The starting design was a 93-residue minibinder set against a largely helical face of a DUF5830 family protein from Halocatena.

Target: MTDDPVELGVQLLERLEHAELSLAETIDRLETITTHPATTREILETAQTRGIIERDGDTVTPTEGQFLRFQSEVVTKDGEFTCRRCGATLSTGHFMRLPAGDHGPFGSTCIRKVTGRE

Starting design: DDDAFDDDDDFDFDYDAAYAALMRGPRRTRRMRKALLSILLEDGLEDPDAVRARIRKKYGLSEKNADFVVDLASGFDEDMIPVYRDRLRAALQ

The two are predicted to dock like this:
């Protein structure tokens, strides 16, 4: 109730650097926020309505996005974390600083894979 | 097989944990996976109450587990169905 997973999901999609993704790849990234299919559908529908993505069957195309500036919009914290993408134990967590809140933690490789940065 | 009913007592647990167990594929969630897959392959959810009653009877699901399965299935749009179907088939291997 205190977080807004729909806004986090839309903001994540807005920062994707991929030219296009399959729907499965897109859902995998949204599952770092939510596994509830109804919420996943709401994220996709909201992002499409706002022009952040285009959907054509199994293909999702991010529009021109506001890519993360990794030097200023990725925050690292030391501690004990579990990567939200792969489940690995981390001593350093990487977080995306999104308008709706920080999203993470991720390992350094996983945050690049989620966003499509190299 | 009573094990198919006993993953959790109700849905006030973490939904993410229940979903992860369903997709990881332990034997105790096999009936729920079969029920969900049958919905995705055969009929969809034109009448969710009828589907709920049918999967309870056919797969021996508790009311709670059948509610969880129907709730999951109700969230998909048409394009999402193949993604979740493929995951369920892999989990039944």
């Amino acid at each position: 109730m205190t977080d807004d997973p729909v806004e986090l999901g839309v903001q994540l999609l807005e920062r994707l650097e991929h030219a296009e993704l399959s729907l499965a790849e897109t859902i995998d990234r949204l599952e770092t926020i939510t596994t509830h299919p109804a919420t996943t559908r709401e994220i996709l529908e909201t992002a499409q309505t706002r022009g952040i993505i285009e959907r054509d069957g199994d293909t999702v195309t991010p529009t021109e996005g506001q890519f993360l500036r990794f030097q200023s919009e990725v925050v690292t914290k030391d501690g004990e974390f579990t990567c939200r993408r792969c489940g690995a134990t981390l001593s350093t967590g990487h977080f995306m600083r999104l308008p709706a809140g920080d999203h993470g933690p991720f390992g350094s490789t996983c945050i690049r894979k989620v966003t499509g940065r190299e | 097989d009573d094990d198919a009913f006993d993953d959790d007592d109700d849905f006030d647990f973490d939904y993410d944990a229940a979903y992860a167990a369903l997709m990881r594929g332990p034997r105790r969630t096999r009936r729920m996976r079969k029920a969900l897959l049958s919905i995705l392959l055969e009929d969809g959810l034109e009448d969710p109450d009828a589907v709920r009653a049918r999967i309870r009877k056919k797969y021996g699901l508790s009311e709670k587990n059948a509610d969880f399965v129907v709730d999951l299935a109700s969230g998909f749009d048409e394009d999402m169905i193949p993604v979740y179907r493929d995951r369920l088939r892999a989990a039944l291997q």

Every structure and binding effect described here was computed, not measured.

The binder's first helix met the target around Glu31, Thr35 and His36, while its fourth helix and the following loop covered target Pro37 and Arg41. Its fifth helix lay along a nonpolar patch around target Leu23 and Ile27, flanked by salt bridges. Each new design made substitutions in the best binder so far, the incumbent, and they were discarded unless the design displaced it.

Leu72Gln/Met80Ile changed a fourth-helix leucine touching target Pro37 and a fifth-helix methionine touching target Pro37, Thr40 and Arg41. With the pair in place, predicted binding fell sharply. No reliable pose emerged; a polar amide and a shorter, branched side chain may have fitted this patch poorly.

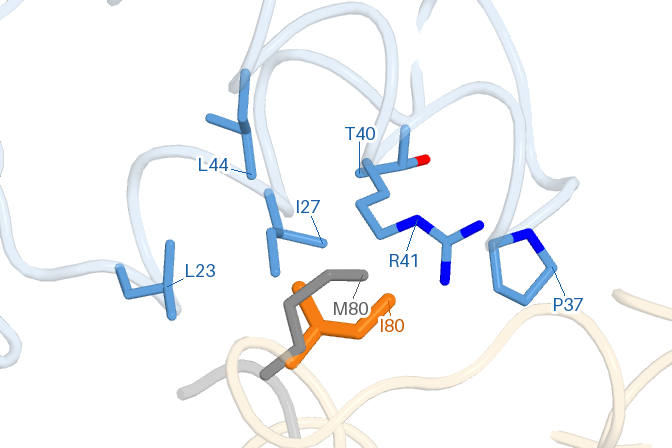
Met80Ile near target Pro37, Thr40 and Arg41, with the old side chain gray, the new orange and target residues blue. The close-ups each come from a single predicted structure, whose polar contacts are dashed; the description keeps to bonds found in a majority of the models.

Ala20Arg/Lys64Arg/Asp79Trp replaced two residues without steady contacts and a fifth-helix aspartate paired with target Arg55. The set seemed to help modelled binding and became the incumbent. Trp79 lay against target Leu23, Leu44, Arg55 and Val60 and hydrogen-bonded to the Gly57 backbone, while Arg20 bonded to the backbone of target Glu31. Burying a broad indole plausibly outweighed the lost salt bridge, although no substitution was tested alone.

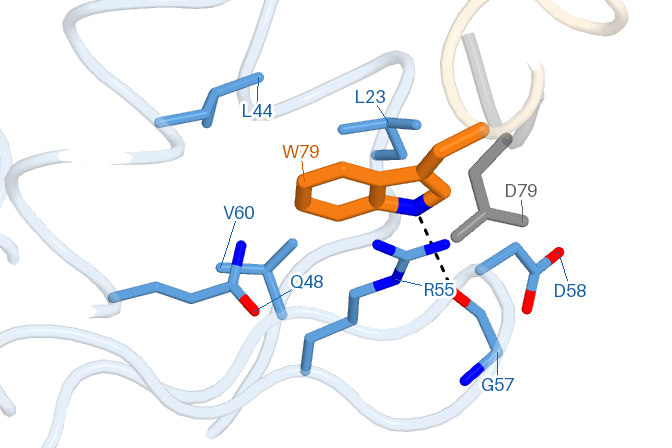
Asp79Trp among target Leu23, Leu44, Arg55, Gly57 and Val60.

Glu63Arg/Leu72Ile/Phe76Leu altered a noncontacting fourth-helix residue and two side chains resting on target Pro37. According to the prediction, the binder became far better at holding the target, and all three were kept. Ile72 and Leu76 still touched the proline, and Arg63 found no partner. A snugger fit or reduced negative charge may have helped, but the contacts left the size of the gain unexplained.

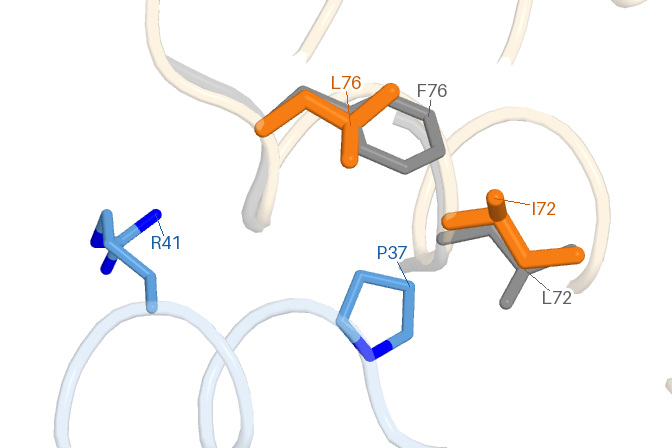
Phe76Leu and Leu72Ile beside target Pro37 and Arg41.

Tyr15Asn/Arg31Lys/Trp79Asp changed a first-helix tyrosine on target His36 and Pro37, a noncontacting second-helix arginine, and the tryptophan on the target's leucines. The modelled interaction suffered badly. No dependable pose remained, perhaps because two broad rings had given way to small polar groups.

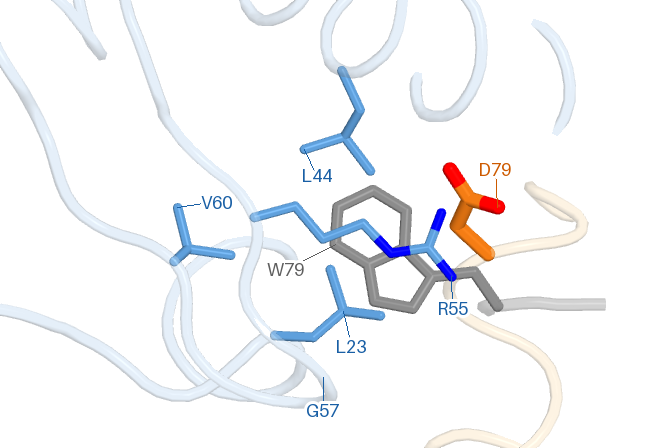
Trp79Asp, overlaid on the earlier pose, near target Leu23, Leu44 and Arg55.

Arg20Ala/Asp71Ser/Trp79Asp removed the arginine touching target Glu31 and Thr35, an aspartate then without steady contacts, and the same tryptophan. The computed verdict was much worsened binding. Ala20 made no lasting contact, and Asp79 only grazed target Leu23, Arg55 and Gly57. A renewed salt bridge from binder Asp77 to target Arg55 apparently could not replace the lost packing.

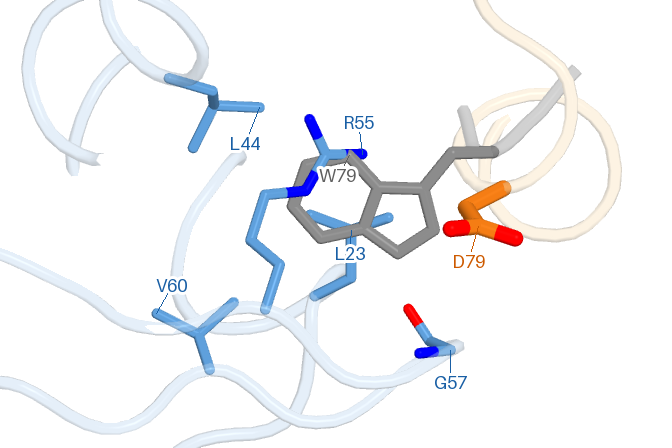
Trp79Asp beside target Leu23, Arg55 and Gly57.

Tyr15Trp/Asp16Asn/Tyr19Lys reworked the first helix, where Tyr15 touched target His36 and Pro37, and Asp16 and Tyr19 hydrogen-bonded to target Thr35 and Glu31 respectively. With these applied, expected binding was greatly reduced. The binder could not be placed with confidence, so any crowding by tryptophan or loss of ring packing at position 19 remained conjecture.

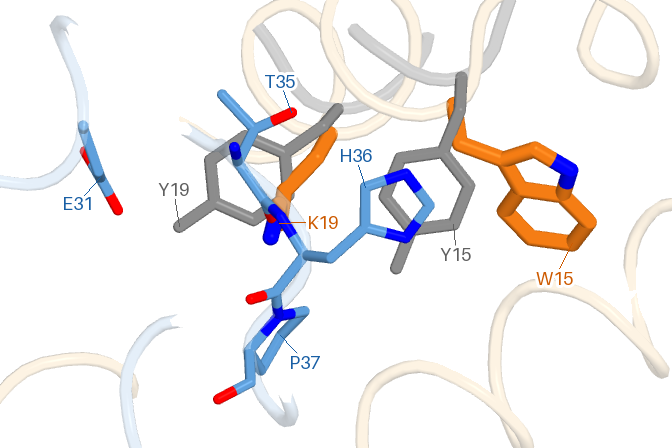
Tyr19Lys and Tyr15Trp, overlaid on the earlier pose, near target Glu31, Thr35 and His36.

Tyr15Phe/Leu76Asn/Asp77Leu took the hydroxyl from the ring on target His36 and changed the loop residues on target Pro37 and Arg41. Predicted binding dropped steeply, leaving no settled pose. A polar asparagine facing the proline's hydrocarbon ring was one possible cause.

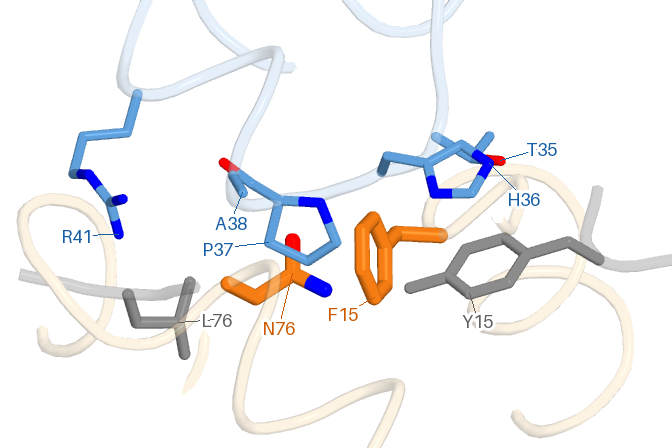
Tyr15Phe and Leu76Asn, overlaid on the earlier pose, near target His36, Pro37 and Arg41.

Asp16Thr/Arg20His/Ile72Val altered the hydrogen-bond partners of target Thr35 and Glu31 and shortened a side chain on target Pro37. The combination seemed to hurt modelled binding severely. The pose was too uncertain to show whether polar reach or nonpolar packing mattered more.

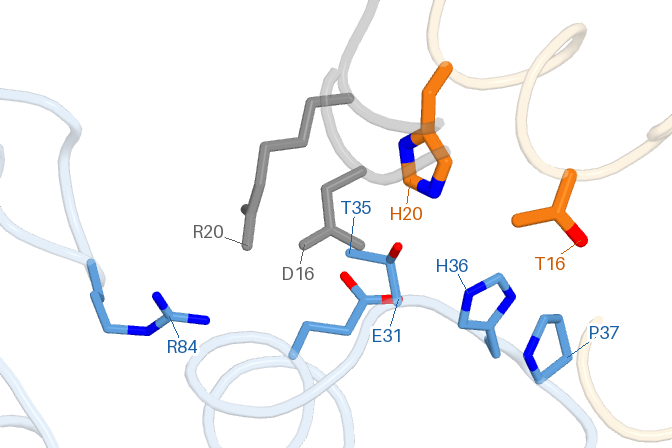
Arg20His and Asp16Thr near target Glu31, Thr35 and Arg84.

Tyr15Ser/Ile72Tyr shrank the residue on target His36 and Pro37 and enlarged another on that proline. The prediction made this binder far worse at holding the target. Ser15 lost contact and Tyr72 stayed on the proline, while binder Tyr19 moved its hydrogen bond from target Glu31 to His36. The first helix had probably shifted, the new ring failing to stand in for the old.

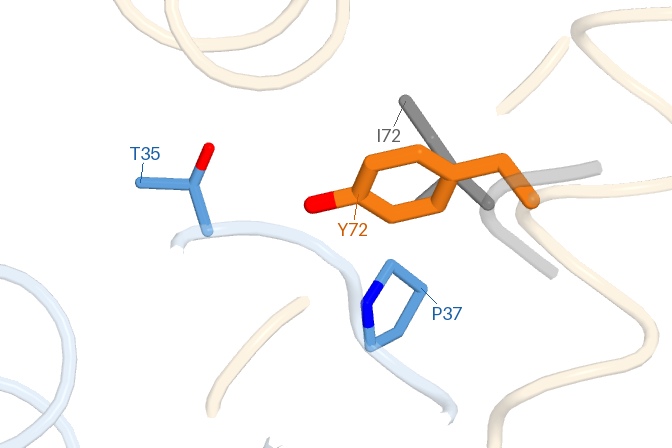
Ile72Tyr beside target Thr35 and Pro37.

Asp16Tyr/Trp79Asp/Tyr84Met replaced the partner of target Thr35, the indole on the target's leucines, and a fifth-helix ring on target Ile27. The computed interaction suffered heavily, and no credible pose was found. This fitted the earlier losses of Trp79, though either companion could have contributed.

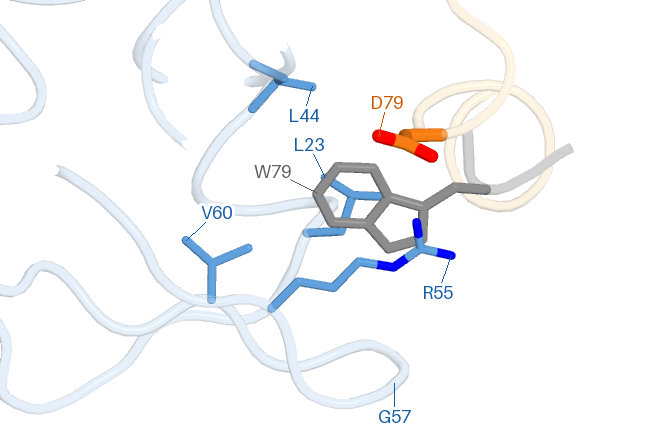
Trp79Asp, overlaid on the earlier pose, near target Leu23, Leu44 and Val60.

Leu76Glu/Trp79Glu/Arg87Lys changed the residues covering target Pro37 and the leucines, along with a fifth-helix arginine bridging target Asp28 and Glu31. The predicted verdict was greatly worsened binding, with no trustworthy pose. Carboxylates are costly to strip of water and probably suited neither nonpolar site.

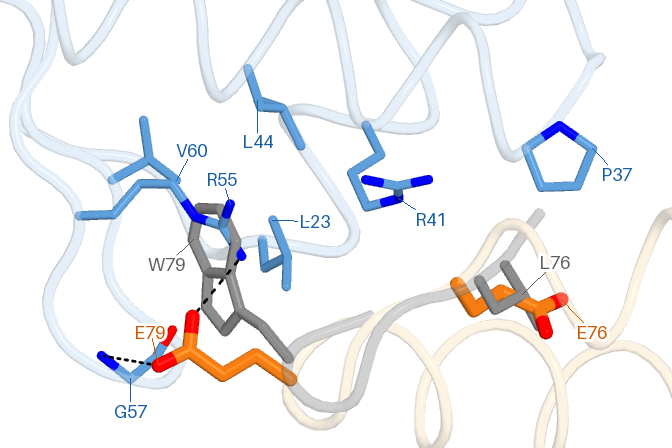
Trp79Glu and Leu76Glu near target Leu23, Pro37 and Leu44.

Ser74Asn/Gly75Asn/Arg87His altered the end of the fourth helix, where Ser74 brushed target Arg41 and the Gly75 backbone bonded to it, and replaced the bridging arginine. With these applied, expected binding was reduced. Asn75 kept the backbone bond and touched target Pro37 and Ala38, but Asn74 and His87 had no steady partners. Histidine, shorter and mostly neutral, was probably a poor match for two carboxylates.

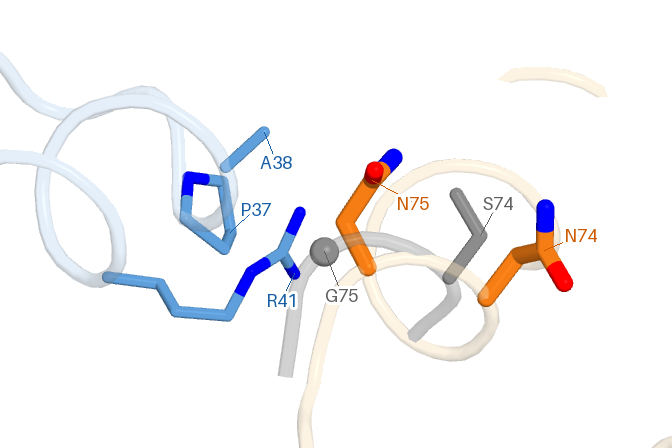
Gly75Asn and Ser74Asn beside target Pro37, Ala38 and Arg41.

Tyr15Phe/Arg20Asn/Val83Pro changed the ring on target His36, the arginine at target Glu31, and a fifth-helix valine on target Leu23, Ala24 and Ile27. Predicted binding fell a long way. Phe15 and Pro83 retained their predecessors' partners, but Asn20 lost contact and Trp79 let go of target Gly57 and Val60. Proline, lacking a backbone amide hydrogen, may have strained the helix.

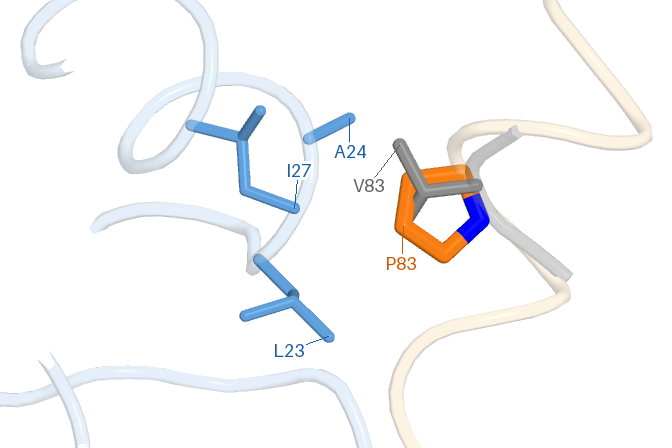
Val83Pro against target Leu23, Ala24 and Ile27.

Tyr19Asn/Arg20Asn/Arg87Lys replaced three residues that engaged target Glu31. The set appeared to do computed binding great harm. Lys87 preserved the salt bridges, but both asparagines contacted target Thr35 without reaching Glu31, and binder Asp16 lost its hydrogen bond. The disturbed first helix was therefore the likelier cause.

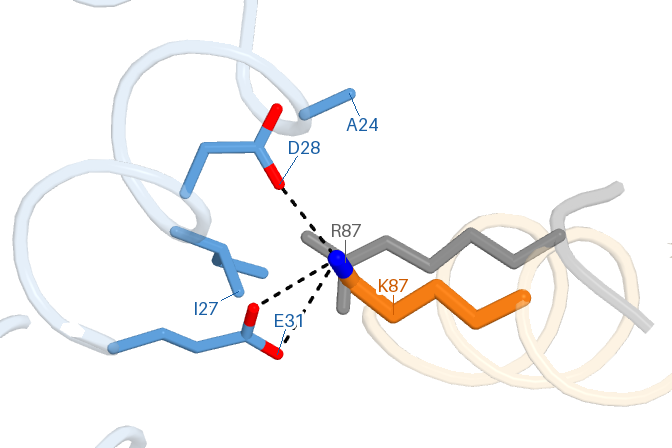
Arg87Lys facing target Asp28 and Glu31.

Pro26Asp/Asp77Pro changed two loop residues, the first without target contacts and the second lying on target Arg41 near Glu45. According to the prediction, the binder held the target better, and it became the incumbent. Asp26 touched nothing steadily and Pro77 still rested on the arginine, although binder Gly75 and Trp79 lost their hydrogen bonds. Relief of repulsion from target Glu45, or a stiffer loop, could have explained the gain.

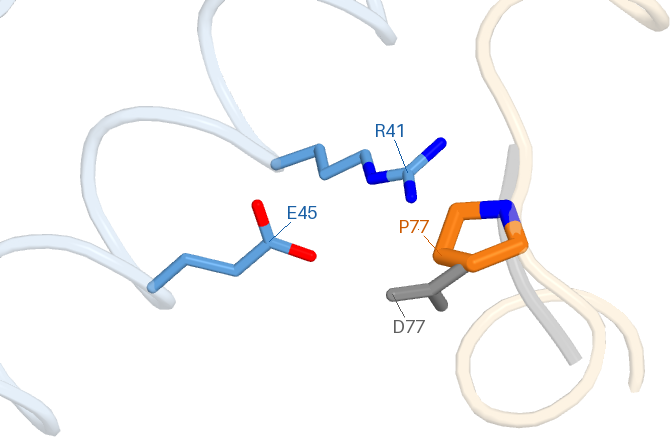
Asp77Pro beside target Arg41 and Glu45.

Arg20Ala/Trp79Asp/Met80Leu removed an arginine near target Arg84, the indole now on target Leu23, Leu44, Glu45 and Arg55, and the methionine on target Thr40 and Arg41. The modelled interaction suffered greatly and had no clear geometry. Lost fifth-helix packing presumably outweighed any relief of repulsion between the arginines.

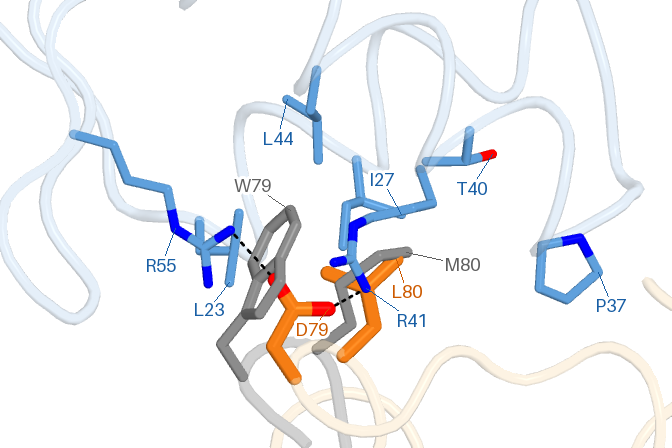
Met80Leu and Trp79Asp near target Leu23, Thr40, Arg41 and Leu44.

Pro77Leu/Met80Phe/Arg87Leu altered two residues on target Arg41 and the partner of target Asp28 and Glu31. The computed verdict was far weaker binding, without a reliable pose. Leucine could form no salt bridges, and a rigid phenyl ring may not have fitted where methionine had.

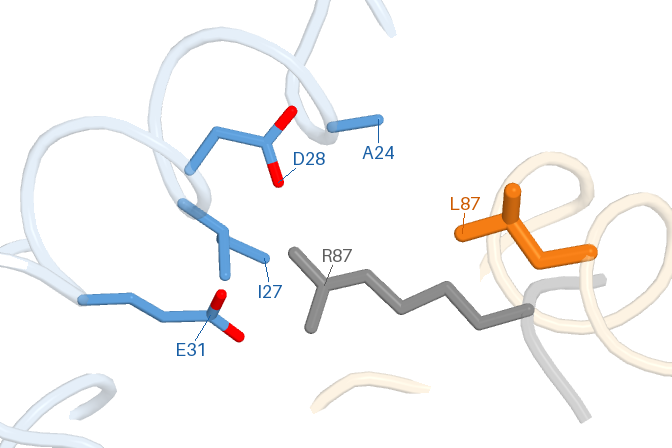
Arg87Leu near target Ile27, Asp28 and Glu31.

Asp12Pro/Thr29Ala/Ile55Val changed two loop residues and one in the third helix, none in steady contact with the target. With these applied, expected binding was roughly maintained, and the incumbent stayed. The new side chains also lay outside the interface, which probably explained the indifference.

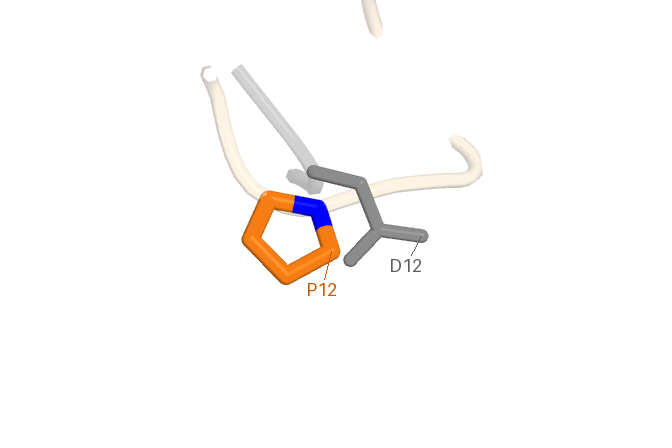
Asp12Pro, with no target residue close enough to draw.

The best design overall, predicted to bind far better than the start, thus carried Ala20Arg/Pro26Asp/Glu63Arg/Lys64Arg/Leu72Ile/Phe76Leu/Asp77Pro/Asp79Trp.

Final design: DDDAFDDDDDFDFDYDAAYRALMRGDRRTRRMRKALLSILLEDGLEDPDAVRARIRKKYGLSRRNADFVVDIASGLPEWMIPVYRDRLRAALQ

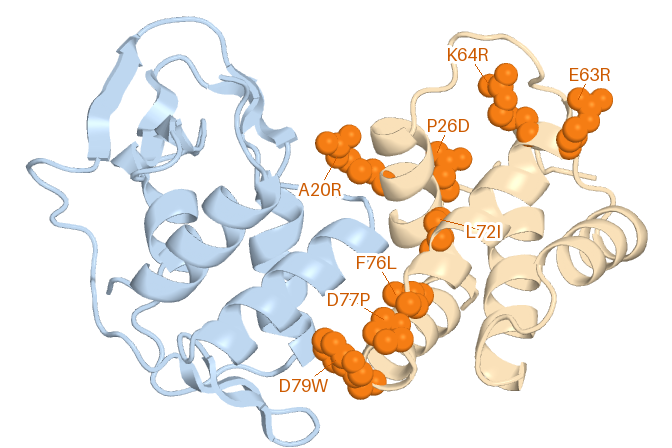
The final complex, with the target pale blue, the binder pale orange and side chains differing from the start as orange spheres.

Because substitutions always came in groups, the preferences of single positions remained inferences. The predictions favored a largely nonpolar face on the binder's fifth helix: Trp79 on target Leu23 and Leu44, flexible Met80 on target Thr40 and Arg41, and Val83 and Tyr84 on target Ile27, with a long cation at position 87 for target Asp28 and Glu31. In the preceding loop they favored aliphatic Leu76 over target Pro37 and uncharged Pro77 against target Arg41. On the first helix they favored rings at positions 15 and 19 for target His36 and Glu31, a hydrogen bond from Asp16 to target Thr35, and possibly arginine at position 20. They disfavored designs with a carboxylate at position 79, polar residues at 76, proline at 83, a neutral residue at 87, or small side chains in place of the first helix's rings.